# Designing a minibinder against a GNAT family acetyltransferase

The target was an acetyltransferase (GNAT) family protein from Lachnospiraceae.

Target sequence: MRVVLKPVERDDITDKVMARFEQPQTTYYFITNGDEEVGVIRIVDKKDGSRKRISPIWVMSEYRNKGYARQAILEAERVYGANDWCLETILQEKGNLHLYESLGYHQTGRIDKINDRMDIVYYEKD

Starting binder, the first reference: QKAKRSKKASKGRAQFLLFILRIQQAFMTLIKKKKKGDDDDIAEVIEEFQELIKEMNEDFSPAFRKEAKKVVTEFMKLIQ

Here is the predicted structure of the unmutated complex.
Amino acid sequence: MRVVLKPVERDDITDKVMARFEQPQTTYYFITNGDEEVGVIRIVDKKDGSRKRISPIWVMSEYRNKGYARQAILEAERVYGANDWCLETILQEKGNLHLYESLGYHQTGRIDKINDRMDIVYYEKD
Amino acid sequence: QKAKRSKKASKGRAQFLLFILRIQQAFMTLIKKKKKGDDDDIAEVIEEFQELIKEMNEDFSPAFRKEAKKVVTEFMKLIQ
């Protein structure tokens, strides 16, 4: 497995999504293994002392539970630095929680209750 | 660019992954609007989801459509 983060190029983006993709200090990557895109990750790095942010990361179902998301996050940390990260995720999606905790992320204690089925929890890595 | 020609050229995996990001961004927008309790803005996001579902059905292969439907279905279960 050789996971590489391949930057999404402007020619890949349609006009409908351009405004969302042009947010400052934001870079979109395909998660690749060889010539195959298996997922996507968005990274925000404002370079102003605030934490770098992953929002979101997604892997196609046929590639899940094979380490692609883990390797994508590790590769992002190699490229951007291993310290001062954050992300948010849905509490009820427990597989994602285990992934982040195994990578050294911890819950901040902030919880946003959206409804009876969905809470947003926040993670950081120092 | 090497694409297989068909009646309407199916979008490839890269375009599908960007489409998934559009769905996730629309869902996060919906979450924020539900927190604020703004029902008029929620209706606009629901219309955006309907447009995305139409695009999914017209532009992507059956396998990609099945994957996108799973994503949409899980979001709809959570937001209700």

All structures and binding changes here were predicted by computer, not measured.

## Design 1: E67Q

Binder Glu67, in helix 3, lay against target Trp58, hydrogen-bonded to Ser61 and formed a salt bridge with Arg64. With glutamine there, the design ranked worse. Gln67 only grazed target Met60 and Glu62, suggesting that the negative charge had helped hold this side chain in place.

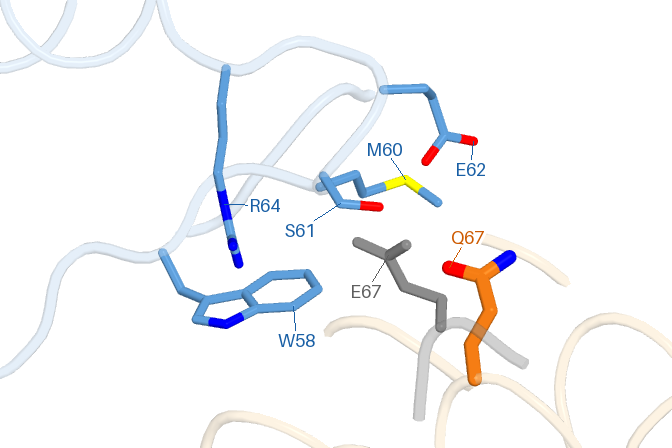
E67Q near target Trp58, Ser61 and Arg64, with the old side chain gray, the new one orange and target residues blue. Dashes in these pictures mark polar contacts in a single prediction; a bond that most other predictions lack is treated as absent in the text.

## Design 2: A14G/L21F/F64H

In binder helix 1, Ala14 touched target Phe30, while Leu21 met target Tyr28, Val40 and Pro56. Binder Phe64, in helix 3, rested on target Met60. The ranking hardly moved. Phe21 of the binder reached further, to target Ile41 and Arg42, while Gly14 and His64 made only faint contact. Gains and losses may have cancelled.

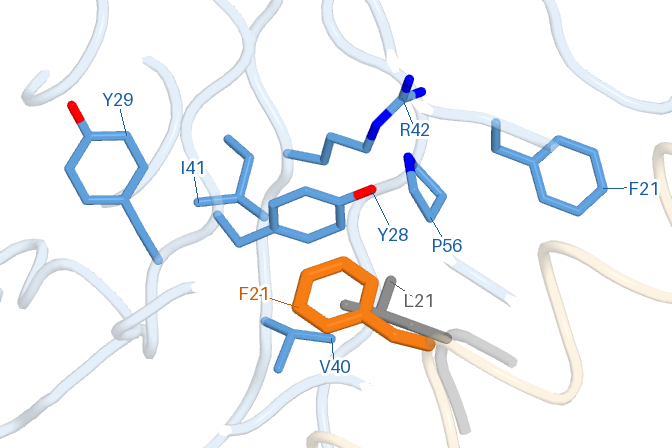
L21F among target Tyr28, Val40, Ile41, Arg42 and Pro56.

## Design 3: A14K

Lysine replaced the small binder Ala14 beside target Phe30. This design ranked level with the reference. Lys14 kept that contact, reached target Glu37 and formed a salt bridge with Asp12. The cost of shedding water from the charges may have offset their attraction.

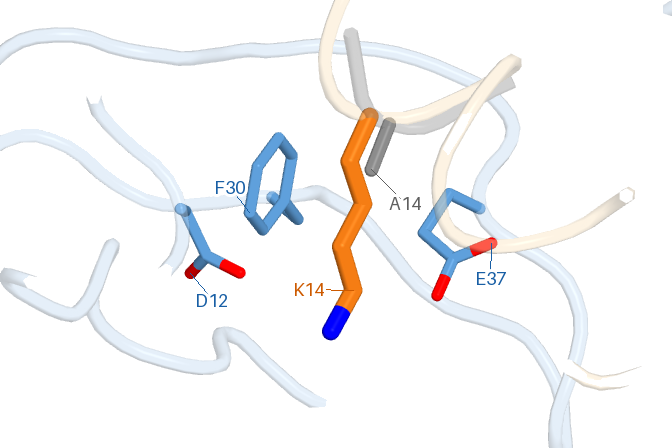
A14K with target Asp12, Phe30 and Glu37.

## Design 4: A14E

The same alanine, against target Phe30, next became glutamate. Again the ranking was essentially unchanged. Binder Glu14 paired with target Lys6 but sat near the like charges of Asp12 and Glu37. Since either charge was tolerated, position 14 appeared undemanding.

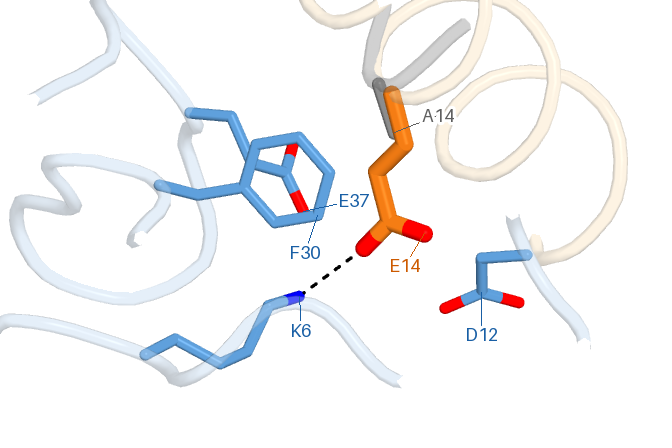
A14E with target Lys6, Asp12, Phe30 and Glu37.

## Design 5: K70R

Binder Lys70, in helix 3, only brushed target Ser61. Arginine ranked about the same. It brought its positive charge near target Arg64, apparently at little cost in this marginal position.

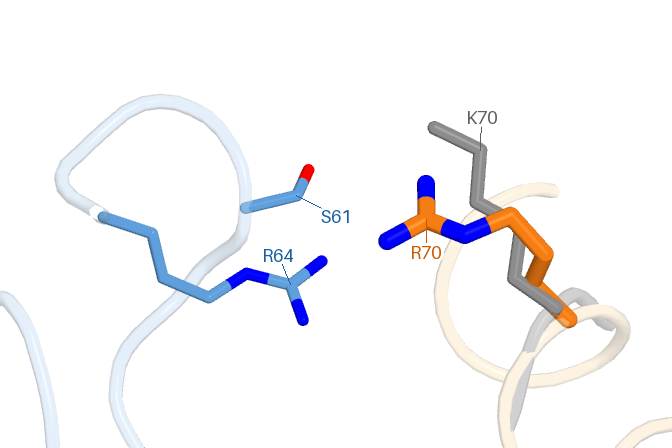
K70R near target Ser61 and Arg64.

## Design 6: I31M

Binder Ile31, in helix 1, nestled against target Ile114, Met118 and Ile120. Substituting methionine made the design rank far worse. Met31 retained the first two partners but lost Ile120. A branched, less flexible side chain probably fitted this hydrophobic patch better.

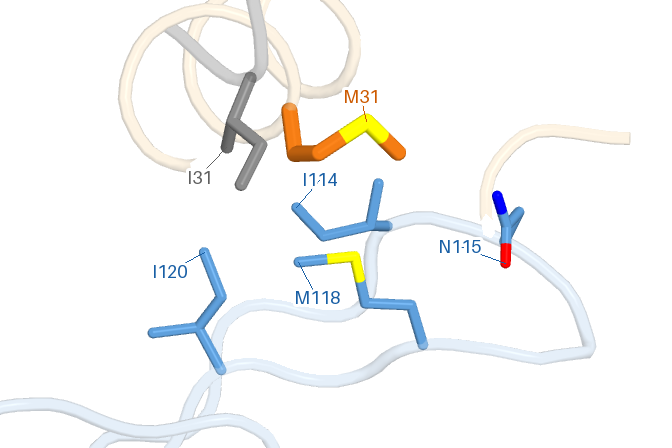
I31M against target Ile114, Met118 and Ile120.

## Design 7: F64L

The ring of binder Phe64 rested on target Met60. The leucine version ranked far worse, and Leu64 scarcely reached the methionine. Aromatic rings pair well with methionine sulfur, and the histidine tolerated in design 2 hinted that a ring mattered, although its contact had also been faint.

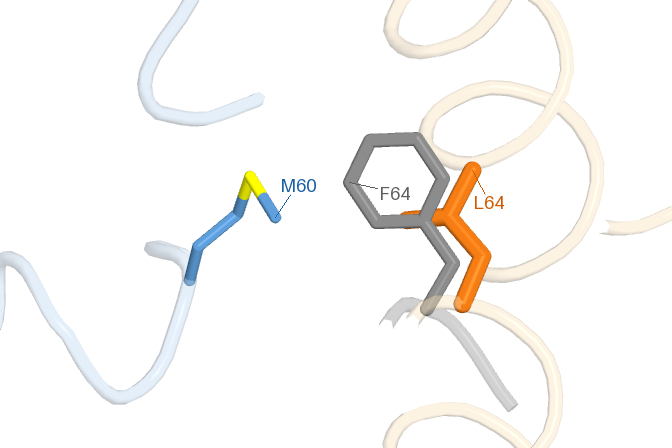
F64L beside target Met60.

## Design 8: Q24S

Binder Gln24, in helix 1, lay across target Pro56 and Trp58. Serine ranked worse. It kept only a glancing contact with Pro56 and was probably too short to cover these rings.

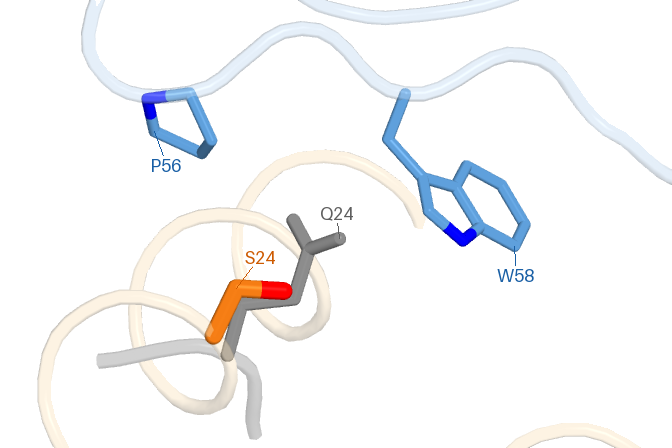
Q24S near target Pro56 and Trp58.

## Design 9: L17S/Q25Y/K35G

All three substitutions fell in binder helix 1. Leu17 sat among target Phe30, Glu37, Gly39, Trp58 and Met60; Gln25 touched target Arg20 and hydrogen-bonded to Tyr28; Lys35 formed a salt bridge with target Asp112. The design ranked far worse, and no reliable binding arrangement was predicted. Losing the well-enclosed leucine was a plausible cause, but the substitutions were not separated.

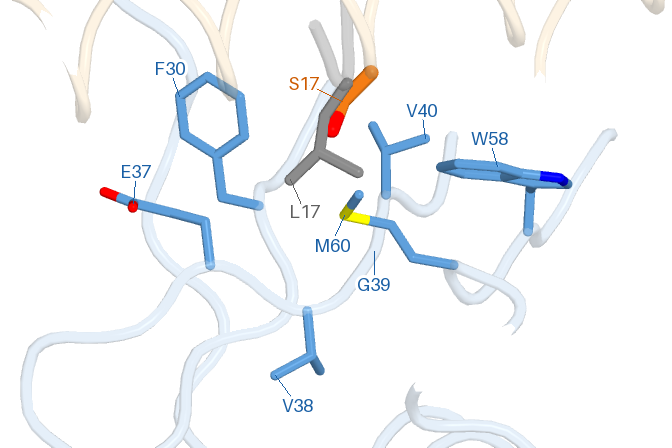
L17S with target Phe30, Gly39, Trp58 and Met60.

## Design 10: L78A

Binder Leu78, near the end of helix 3, made a backbone hydrogen bond to target Asn115. With alanine, the design ranked better and became the reference.

Ala78 settled against target Met118. Elsewhere, binder Leu17 gained target Val40 and binder Met28 gained target Ser55, while binder Ile31 lost Met118. The smaller side chain may have let the helix seat differently, a reminder that removing atoms can improve a fit.

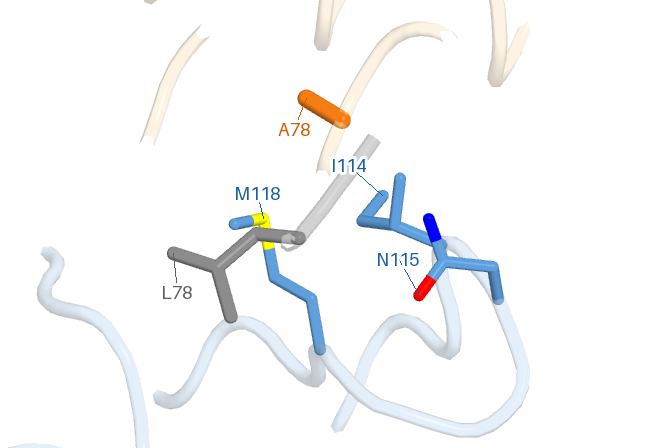
L78A near target Ile114, Asn115 and Met118, with the old binder laid onto the new pose.

## Design 11: E67Q

In the new reference, binder Glu67 touched target Trp58 and Met60, bonded to Ser61 and paired with Arg64. This time glutamine ranked far worse. Gln67 made hydrogen bonds to target Ser61 and Glu62 but lost the salt bridge and the packing. Neutral hydrogen bonding seemed a poor replacement for the carboxylate.

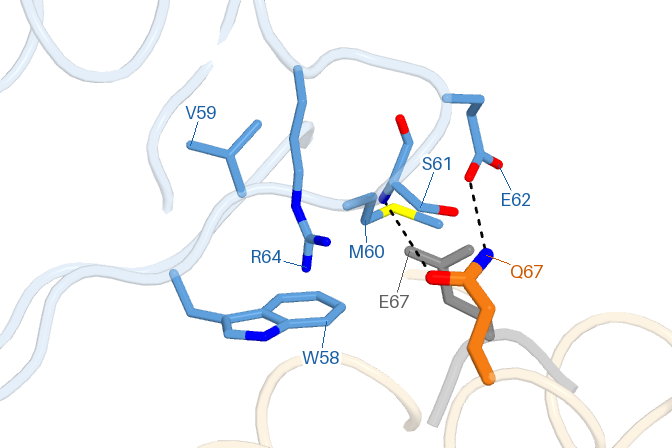
E67Q with target Trp58, Met60, Ser61, Glu62 and Arg64.

## Design 12: A14K/L18V/Q80E

Binder Ala14 touched target Phe30, and binder Leu18, also in helix 1, contacted target Val8, Ile13, Phe21 and Phe30. The binder's terminal Gln80 skimmed target Asn115 and Arg117. Together the substitutions ranked far worse.

Lys14 formed salt bridges with target Asp12 and Glu37, but Val18 kept only Ile13 and Phe30, and Glu80 found no stable partner. Since A14K had been neutral earlier, suspicion fell on the other two.

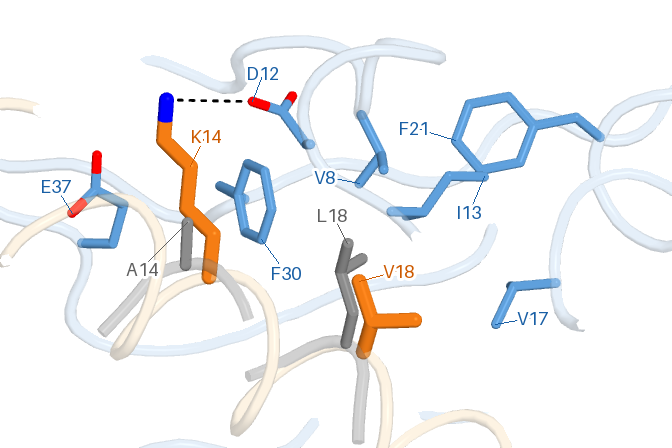
L18V and A14K with target Val8, Asp12, Ile13, Phe21, Phe30 and Glu37.

## Design 13: L17G/F27I/A78Y

Binder Leu17 filled the site between target Phe30 and Trp58. Binder Phe27, in helix 1, touched target Ile90 and Met118, and binder Ala78 also met Met118. This combination ranked far worse, leaving the binder's placement uncertain. Glycine could have left a cavity and weakened the helix, or tyrosine could have crowded the alanine's site; no single cause was isolated.

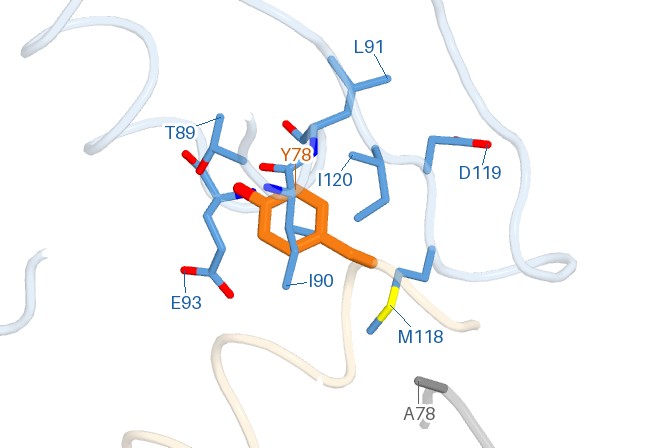
A78Y near target Ile90, Met118 and Ile120, with the variant laid onto the earlier design's pose.

## Design 14: L18V

Binder Leu18, in contact with target Val8, Ile13, Phe21 and Phe30, was now substituted alone. The result ranked far worse. Val18 no longer reached Val8, and the distant salt bridge from binder Glu67 to target Arg64 disappeared. In this reference, the interface seemed to depend on leucine's extra reach, which could also explain design 12.

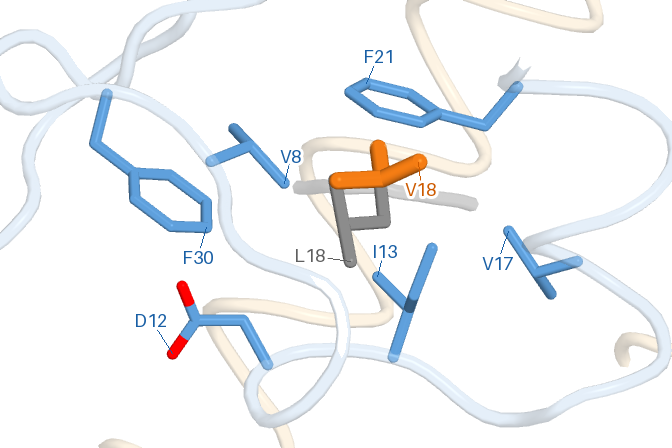
L18V among target Val8, Ile13, Phe21 and Phe30.

## Design 15: L17I

Binder Leu17 was surrounded by target Phe30, Glu37, Gly39, Val40, Trp58 and Met60. Its isomer, isoleucine, ranked far worse. Ile17 kept all those partners and added Val38, but binder Phe16 lost target Trp58 and binder Gln24 lost target Pro56. Branching closer to the backbone may have disturbed how the helix sat.

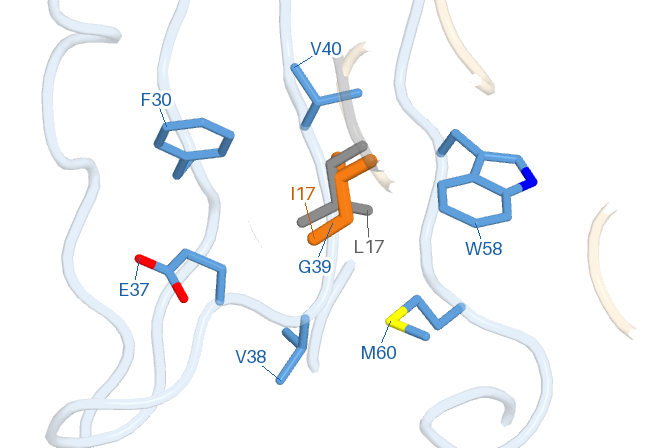
L17I among target Phe30, Val38, Gly39, Val40, Trp58 and Met60.

## Design 16: R22K/K77L/Q80F

Binder Arg22, in helix 1, touched target Val17. Binder Lys77, in helix 3, bonded through its backbone to target Asn115, and binder Gln80 skimmed Asn115 and Arg117. The design ranked far worse.

Lys22 met target Met18 and formed a salt bridge with Asp15, Leu77 kept the backbone bond, and Phe80 made no lasting contact. Binder Leu18 and Leu21 both lost target Phe21, which may have mattered, but the contacts did not identify a responsible substitution.

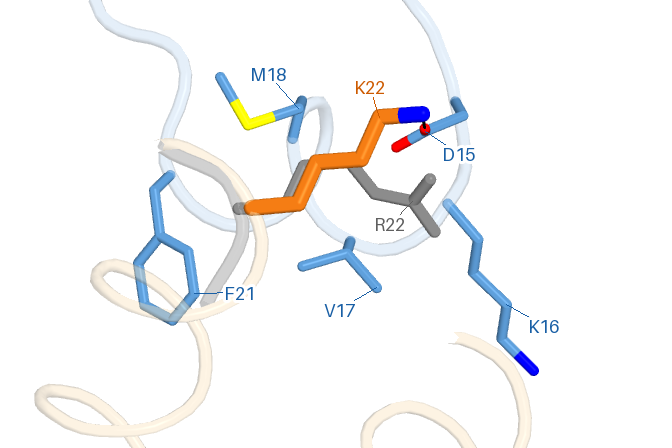
R22K near target Asp15, Val17, Met18 and Phe21.

## Design 17: L18V/Q25F/K77I

Binder Leu18 contacted target Val8, Ile13, Phe21 and Phe30. Binder Gln25 hydrogen-bonded to target Tyr28, and the backbone of binder Lys77 to target Asn115. This design ranked better and became the reference, carrying all three substitutions forward with L78A.

Val18 touched only Phe30, but Phe25 lay among target Met18, Phe21, Tyr28 and Arg42. Ile77 kept the backbone bond and added packing against target Arg117 and Met118. Because L18V alone had hurt, the gain probably came from Q25F, K77I or both. The new ring may have taken over the covering of target Phe21, making the shorter valine tolerable.

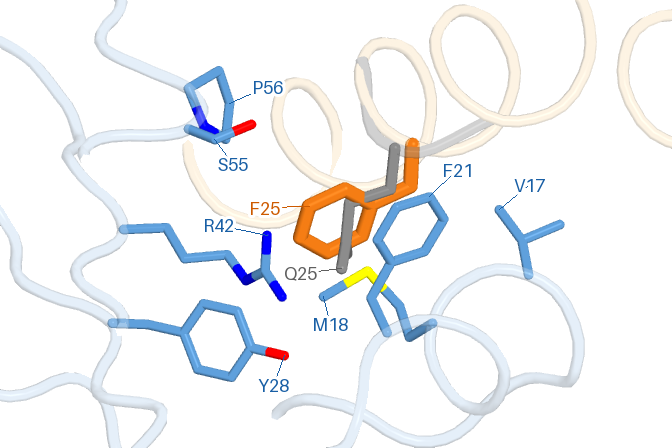
Q25F among target Met18, Phe21, Tyr28 and Arg42.

## Design 18: L21R

Binder Leu21 lay against target Tyr28, Val40 and Pro56. Arginine ranked far worse, and the prediction gave no trustworthy complex. A charged group was probably costly to bury in this nonpolar site, which had accepted phenylalanine in design 2.

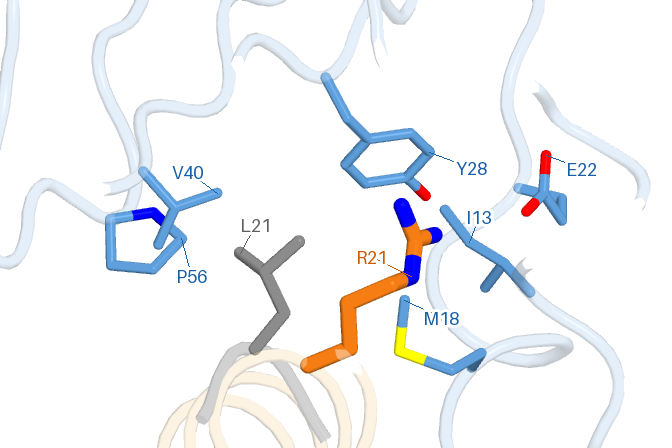
L21R near target Tyr28, Val40 and Pro56, with the variant laid onto the earlier design's pose.

## Design 19: F64Y

Binder Phe64, still resting on target Met60, gained a hydroxyl group. The design ranked on a par with the reference, which was retained. Tyr64 preserved the contact, supporting the inference that this position favored an aromatic ring.

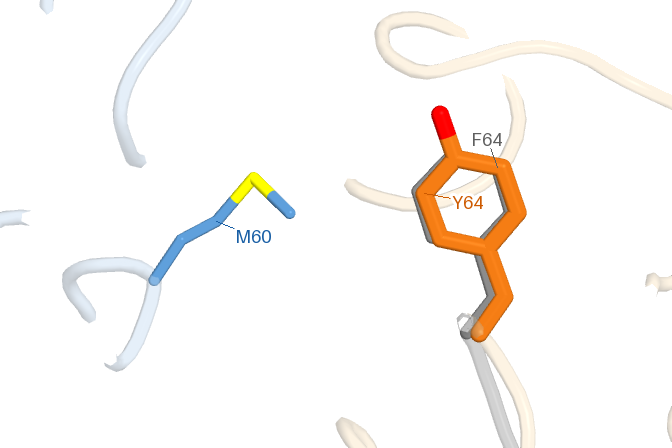
F64Y beside target Met60.

## The final design

The best overall was design 17, which differed from the start by L18V/Q25F/K77I/L78A. It ranked far better than the starting binder, and its interface was predicted with confidence.

Final sequence: QKAKRSKKASKGRAQFLVFILRIQFAFMTLIKKKKKGDDDDIAEVIEEFQELIKEMNEDFSPAFRKEAKKVVTEFMIAIQ

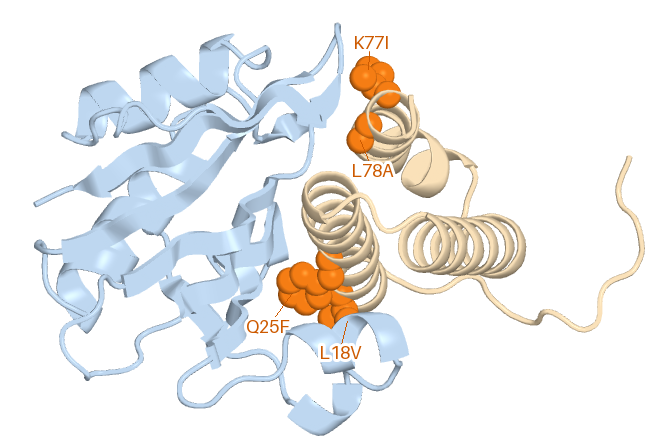
The whole final complex, with the target pale blue, the binder pale orange and side chains that differ from the start as orange spheres.

## What the predictions favor

The predictions favored a closely fitted hydrophobic face on binder helix 1. Position 17 called for leucine between target Phe30, Trp58 and Met60. Position 21 suited a nonpolar side chain against target Tyr28, Val40 and Pro56. Glutamine outperformed serine at position 24, beside target Pro56, and isoleucine outperformed methionine at position 31, beside target Ile114. Phenylalanine at position 25 covered target Met18, Phe21 and Tyr28, though its benefit was never isolated. Valine at position 18 was acceptable only alongside Q25F/K77I.

On helix 3, the predictions favored an aromatic ring at position 64 against target Met60, and glutamate at position 67 near target Ser61 and Arg64. Small alanine suited position 78 against target Met118, with Ile77 alongside as part of the successful combination. Position 14 tolerated either charge, and position 70 accepted lysine or arginine.

The changes to avoid were shrinking or reshaping Leu17, putting a charge at position 21, shortening Gln24, removing the ring at position 64 and neutralizing Glu67. Added salt bridges did not reliably improve predicted binding, and even conservative hydrophobic substitutions could be costly where the shape appeared to matter.